# Side-chain changes in a minibinder against an ArnR1-like protein

The target is an archaeal ArnR1-like winged helix-turn-helix domain-containing protein, or possibly one domain of it.

Target sequence: MRIISDILSVILDEGETNKTTLLHRANLDSRLLNKYLSRLCNAGLIEVENRKGKMSVRITDKGTRFIVLYKELRQMVNGKVEAVKDSTNKARKNI

Starting binder sequence: MSELQRVLDKILNYVARVIRSGGRGIKGAVILMQLFGLLVLGADDDEALEEIEQYIDDAINSGEFDPEALRILREMKRVLRERRRSQ

Predicted structure:
Amino acid sequence: MRIISDILSVILDEGETNKTTLLHRANLDSRLLNKYLSRLCNAGLIEVENRKGKMSVRITDKGTRFIVLYKELRQMVNGKVEAVKDSTNKARKNI
Amino acid sequence: MSELQRVLDKILNYVARVIRSGGRGIKGAVILMQLFGLLVLGADDDEALEEIEQYIDDAINSGEFDPEALRILREMKRVLRERRRSQ
Repeated sequence: MRIISDILSVILDEGETNKTTLLHRANLDSRLLNKYLSRLCNAGLIEVENRKGKMSVRITDKGTRFIVLYKELRQMVNGKVEAVKDSTNKARKNI
Repeated sequence: MSELQRVLDKILNYVARVIRSGGRGIKGAVILMQLFGLLVLGADDDEALEEIEQYIDDAINSGEFDPEALRILREMKRVLRERRRSQ
């Protein structure tokens, strides 16, 4: 799930973007990124256009909903844990 | 629209309702989204697909999911089995 979140978040931040930007920001090799973009497109989370040999990647409305809802769920899980366990511990924000 | 895309729609609607309800079923919603991620990205070979199917079966048999989530899990299993058959 981390890999999908990272890819979708990069695309959402950049708006319409390309493979070079994704390779740099997602820290993935080219072959793995190609596979994941194809699969994310087939799932309806992103759109990929090849125009005149240039690849362009955009997130769909469903892809945006997916990452926004997932982040919301994760915050609710973390909020419950912090409320039950300890009100002073703030060290877990980075995961 | 493909079966995978229909599953995505059902997951998004289910999760939105869980969030609006104040978090009843949060754990189930997280598991559904994680299983969807595995279904989309996680498998190229039959052994990996079998492991994902076993995880879905364990979820179905756990008794921890409401009827709508169970329906979604069964649909994910169908998509996975179609992928295995074409391998």

All structures and outcomes described here are computational predictions, evaluated at the binding interface rather than measured.

(1) The binder changes M1->W/N13->Y are predicted to be very damaging. The terminal tryptophan lies against target N42, while position 13 in helix 1 gives up its light contact with target R65. These small differences do not explain so large a loss, and the starting design is retained.

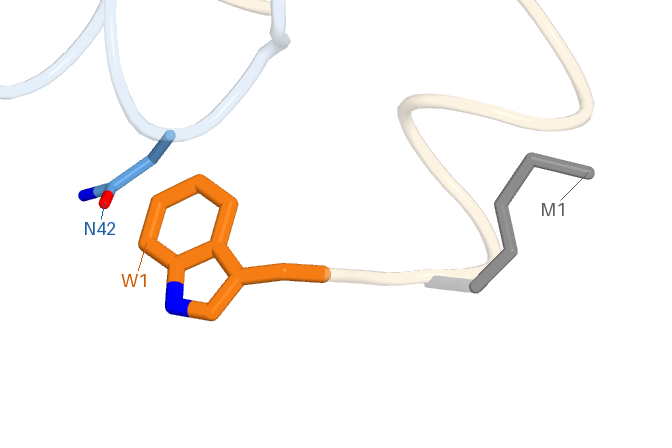
M1->W near target N42, with the old binder overlaid on the new pose, the old side chain in gray, the new in orange and the target in blue. Only one of the repeated predictions is pictured each time, with dashes for its possible hydrogen bonds; some don't hold up in repeat predictions, and the text doesn't count them.

(2) With Q5->D/D9->Q, computed binding stays about level. Binder position 5 loses its hydrogen bond to the backbone of target N42 but takes over the salt bridge to target K62 from position 9. Moving the negative charge by one helical turn may be an even trade. Neither change is kept.

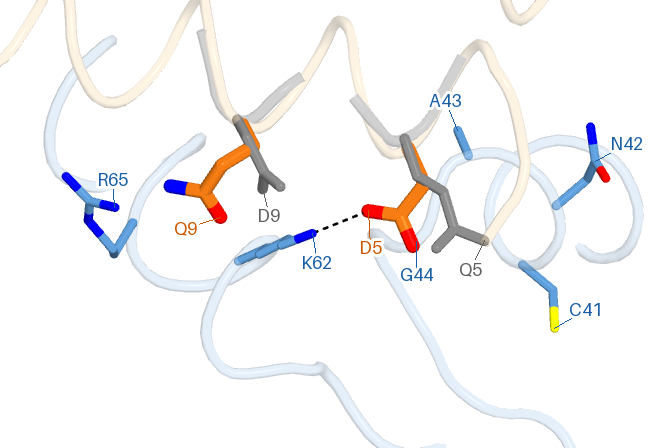
Q5->D/D9->Q with target N42, A43, K62 and R65.

(3) V40->Y/A43->L is predicted to be tolerated, without gain, and is not carried forward. Binder V40, in helix 2, rests against target R39, L40 and A43, whereas each new side chain only grazes target R39. Contacts gained elsewhere, such as binder I26 with target V77, may compensate.

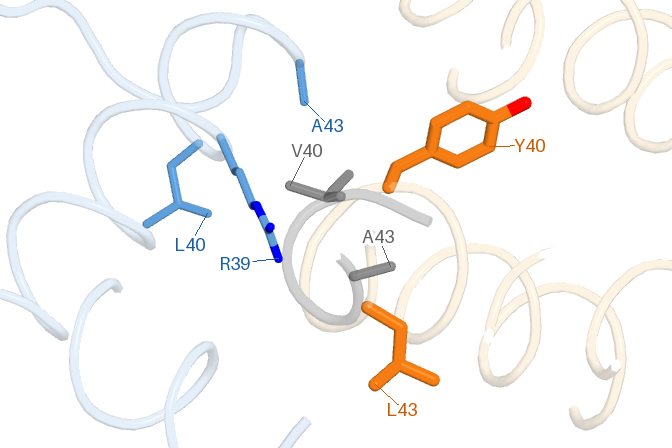
Binder V40->Y/A43->L with target R39, L40 and A43.

(4) S2->Q/V40->P is expected to give a weaker binder than the starting design. The glutamine makes no lasting contact, and proline loses most of the valine's packing. Tyrosine lost that packing without a net penalty, so the cost may lie in proline's tendency to disrupt a helix.

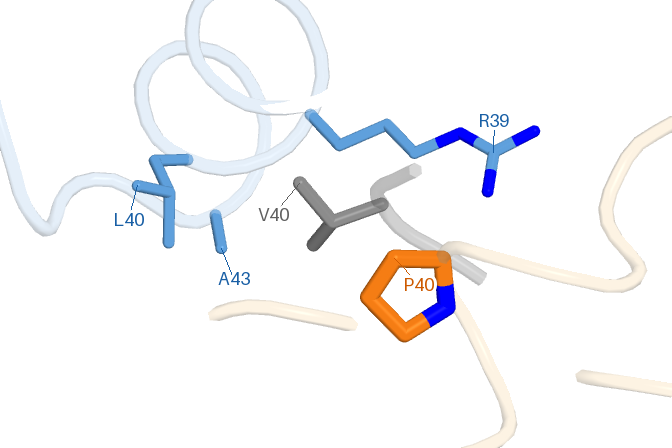
V40->P beside target R39, L40 and A43.

(5) With Q5->S/L41->E, computed binding goes up, making this the best design so far. Binder S5 hydrogen-bonds to target K62, replacing the glutamine's bond to target N42. Binder L41 lay against target I3, I4, Y36 and L40. Glutamate still contacts target I4 and Y36 and keeps the backbone hydrogen bond to target R39, while adding hydrogen bonds to target Y36 and the backbone of target M1. This largely hydrophobic patch thus seems to offer donors that a carboxylate can use, although either change could account for the gain.

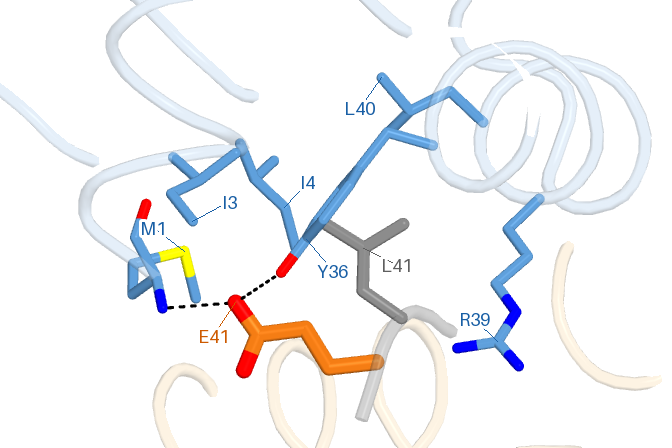
L41->E among target M1, I3, I4, Y36, R39 and L40.

(6) L12->F/I19->L is predicted to be damaging relative to the round 5 design. Phenylalanine keeps the contacts of binder L12 with target R65, F66 and L69 and also reaches target K62. Binder position 19 stays on target M76 but leaves target E72. The larger ring may displace its neighbours, since binder N13 loses a hydrogen bond to target R65 and binder A16 parts from target L69.

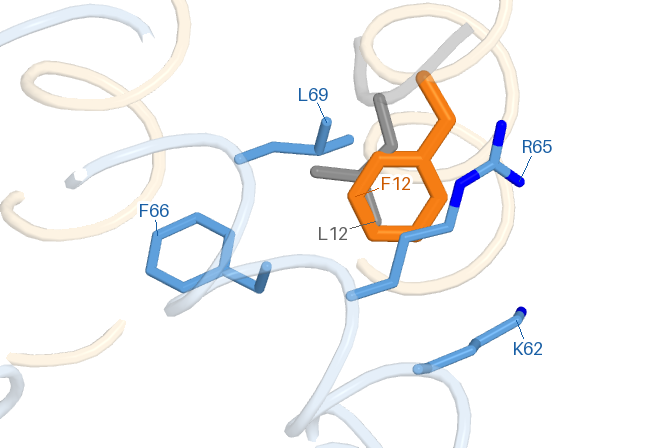
L12->F with target K62, R65, F66 and L69.

(7) L12->A/G22->E lowers computed binding. Alanine still meets target R65 but no longer reaches target F66 or L69, and the new loop glutamate only brushes target M76 and K80. Lost hydrophobic packing at binder position 12 is a plausible cause.

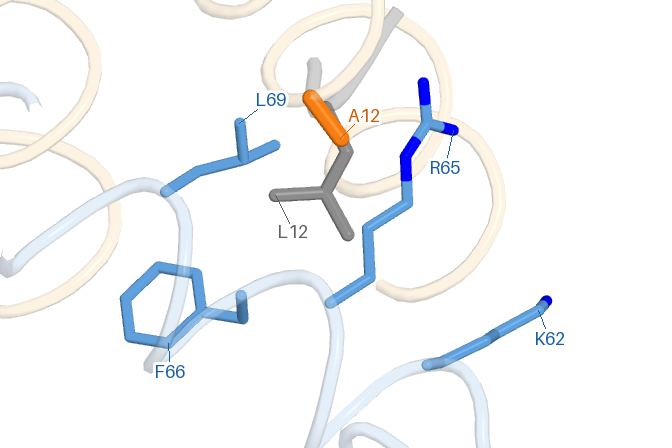
L12->A with target K62, R65, F66 and L69.

(8) L4->Q/L39->Y is expected to give a stronger binder, and both changes join S5 and E41 in the best design so far. Where binder L4 only skimmed target A43, glutamine hydrogen-bonds to the backbone of target N42, suggesting that a polar group suits this edge of the interface. Binder position 39 has no lasting target contact before or after, though the tyrosine could act indirectly.

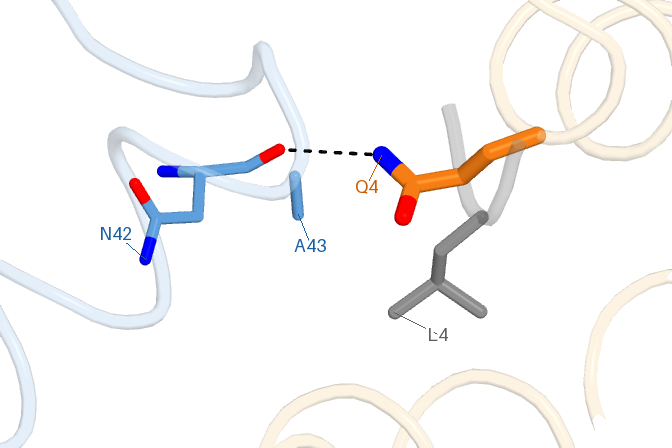
L4->Q beside target N42 and A43.

(9) With Q34->D/G37->L, computed binding goes down from that of the round 8 design. Both original residues had little contact with the target. Aspartate now forms a hydrogen bond to target Y70 and a salt bridge to target R74, and leucine meets target I4, F66 and Y70. These added contacts do not explain the decline, which might reflect crowding or the cost of stripping water from a charge.

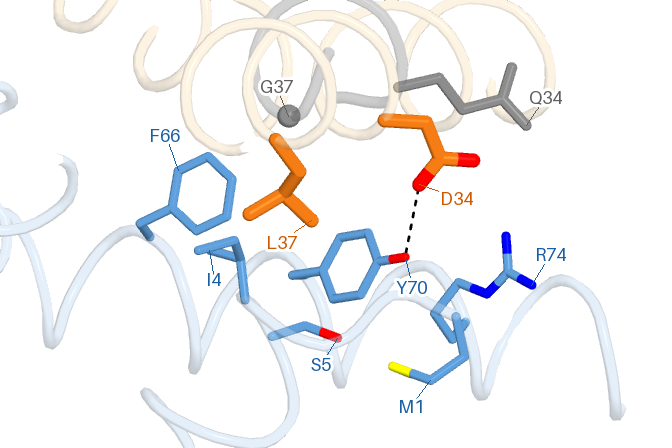
Q34->D/G37->L with target M1, I4, F66, Y70 and R74.

(10) K10->L/E41->I is predicted to be highly damaging. Binder position 10 stays clear of the target. Isoleucine retains contact with target Y36 and the backbone bond to target R39, but cannot make the glutamate's hydrogen bonds to target M1 and Y36. Binder Q4 also loses its bond to target N42, and these polar losses probably contribute together.

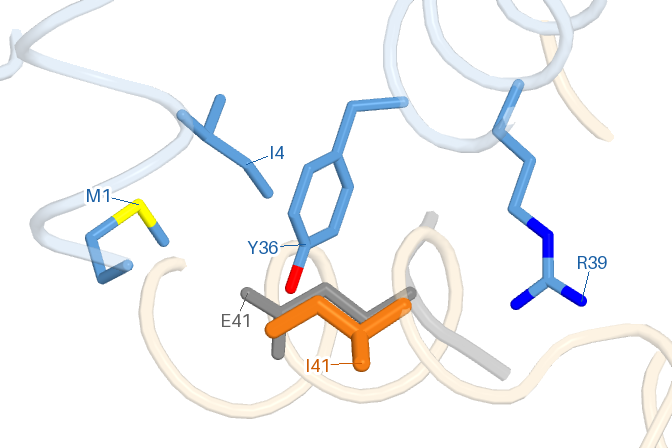
E41->I with target M1, I4, Y36 and R39.

(11) F36->A/G37->L is expected to make a much weaker binder. Alanine still touches target F66 but offers far less surface than the aromatic ring, while leucine again meets target I4, F66 and Y70. Both designs with binder L37 fare poorly, which suggests that glycine lets helix 2 sit close to the target, though neither isolates the change.

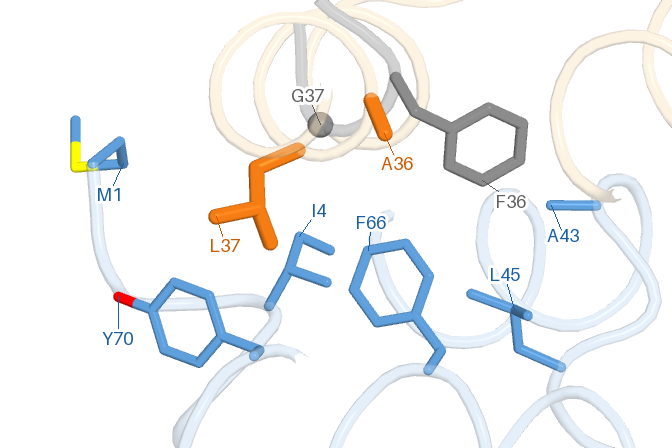
F36->A/G37->L with target I4, L45, F66 and Y70.

(12) After V30->I/E41->R, computed binding drops sharply. Binder position 30 shifts from target L73 to target V77. Arginine lies against target Y36 but makes none of the glutamate's hydrogen bonds, and its positive charge is probably a poor match for a site beside target R39.

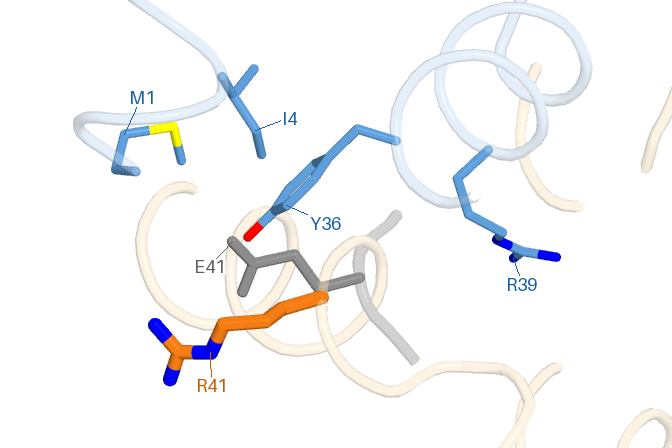
E41->R with target M1, I4, Y36 and R39.

(13) V40->R/E41->R is predicted to be damaging. The binder adopts a different pose, in which its position 40 leaves target I4 and R39 for a salt bridge with target E72, and its R41 has no stable partner. Repulsion between the two arginines and target R39 may drive the rearrangement.

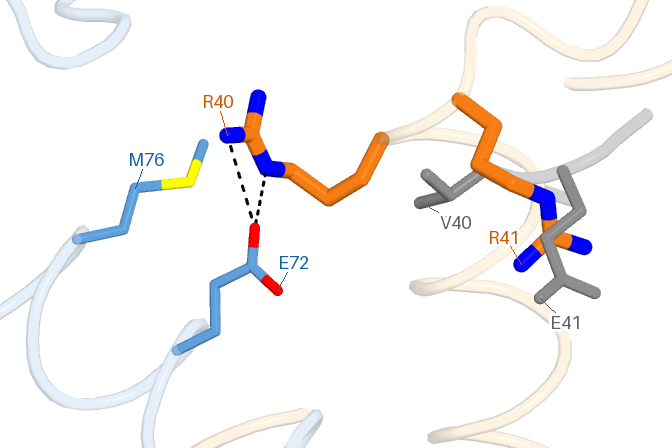
V40->R/E41->R with target E72 and M76, the old binder overlaid on the new pose.

(14) V40->I/E41->I sends computed binding far down. Binder I40 preserves the valine's contacts with target I4 and R39 and adds a backbone hydrogen bond to the latter. As in round 10, however, the hydrogen bonds to target M1, Y36 and N42 disappear. The repeated pattern points to the replacement of binder E41 as the likely cause.

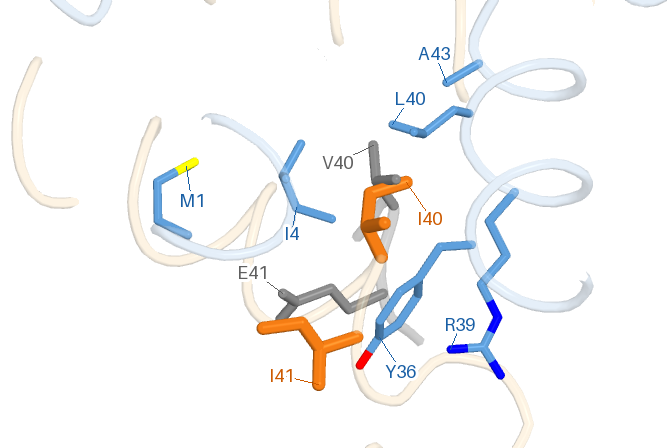
V40->I/E41->I with target M1, I4, Y36 and R39.

(15) G23->I/A29->F is expected to yield a far weaker binder. Binder G23 sat in a loop just touching target M76 and K80, and binder A29 rested on target L73. The new complex cannot be modelled reliably, so its contacts offer no explanation. The larger side chains might strain the loop or obstruct the approach of helix 2.

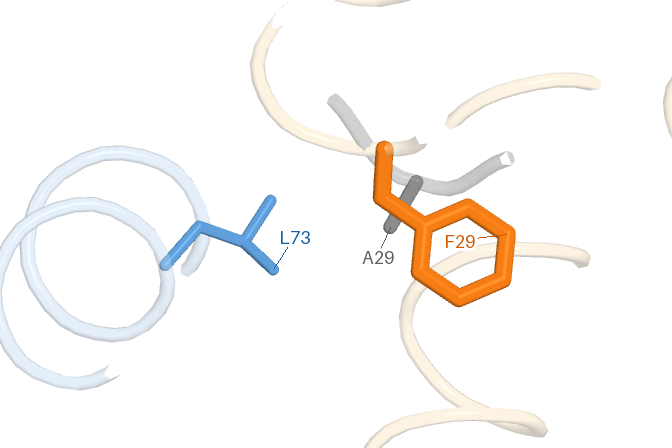
A29->F with target L73.

(16) L12->A/E41->R is predicted to be severely damaging. Alanine makes only glancing contact with target R65 and L69 and none with target F66, while arginine again meets target Y36 without the glutamate's hydrogen bonds. In line with rounds 7 and 12, each of the two binding helices appears to lose an anchor.

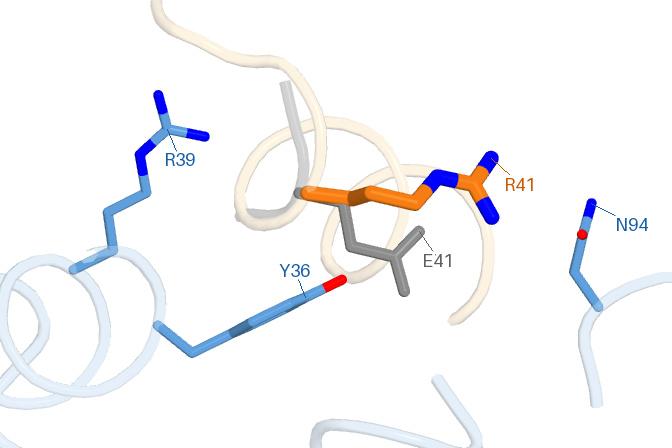
E41->R with target Y36, R39 and N94, the old binder overlaid on the new pose.

(17) With L12->M/G37->D, computed binding falls steeply. Methionine keeps the leucine's partners and adds target K62, but binder A16 separates from target L69. Aspartate presses against target M1 and I4, which glycine scarcely reached, and binder V40 loses target R39. Placing a charge against these nonpolar residues may be costly, though the methionine could share responsibility.

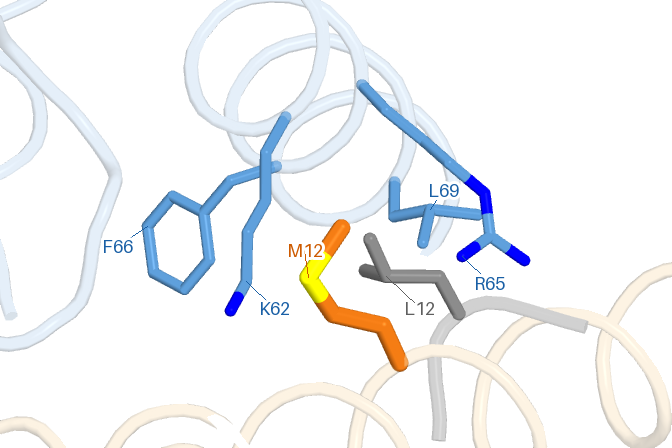
L12->M with target K62, R65, F66 and L69.

The best design overall is that of round 8, carrying L4->Q/Q5->S/L39->Y/L41->E. Its interface is modelled with confidence, and it is expected to be a much stronger binder than the starting design.

Final binder sequence: MSEQSRVLDKILNYVARVIRSGGRGIKGAVILMQLFGLYVEGADDDEALEEIEQYIDDAINSGEFDPEALRILREMKRVLRERRRSQ

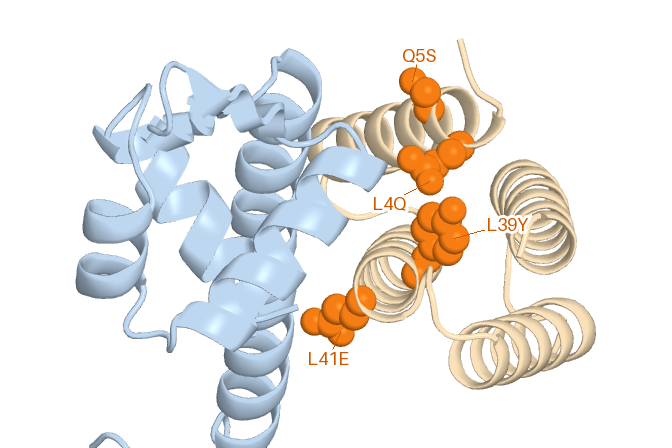
The final complex, with the target in pale blue, the binder in pale orange and the side chains that differ from the start as orange spheres.

Against this target, the predictions favor two helices with a hydrophobic centre and polar contacts around it. Binder L12, A16, M33 and F36 together cover target F66, L69 and Y70, while binder V15, I19, I26, A29 and V30 extend that surface over target L73, M76 and V77. Leucine appears to be the preferred size and shape at binder position 12, as designs with alanine, methionine or phenylalanine all do worse.

At the edges, the predictions favor glutamate at binder position 41, hydrogen-bonded to target Y36 and the backbone of target M1, with binder V40 and D44 nearby engaging target R39. On helix 1 they favor polar side chains: binder Q4 for the backbone of target N42, binder S5 and D9 for target K62, and binder N13 for target R65.

The predictions disfavor isoleucine or arginine at binder position 41, proline at 40, loss of the ring at 36, leucine or aspartate in place of the glycine at 37, and added bulk at 23 and 29 together. Because every round pairs two changes, these preferences for single positions remain inferences.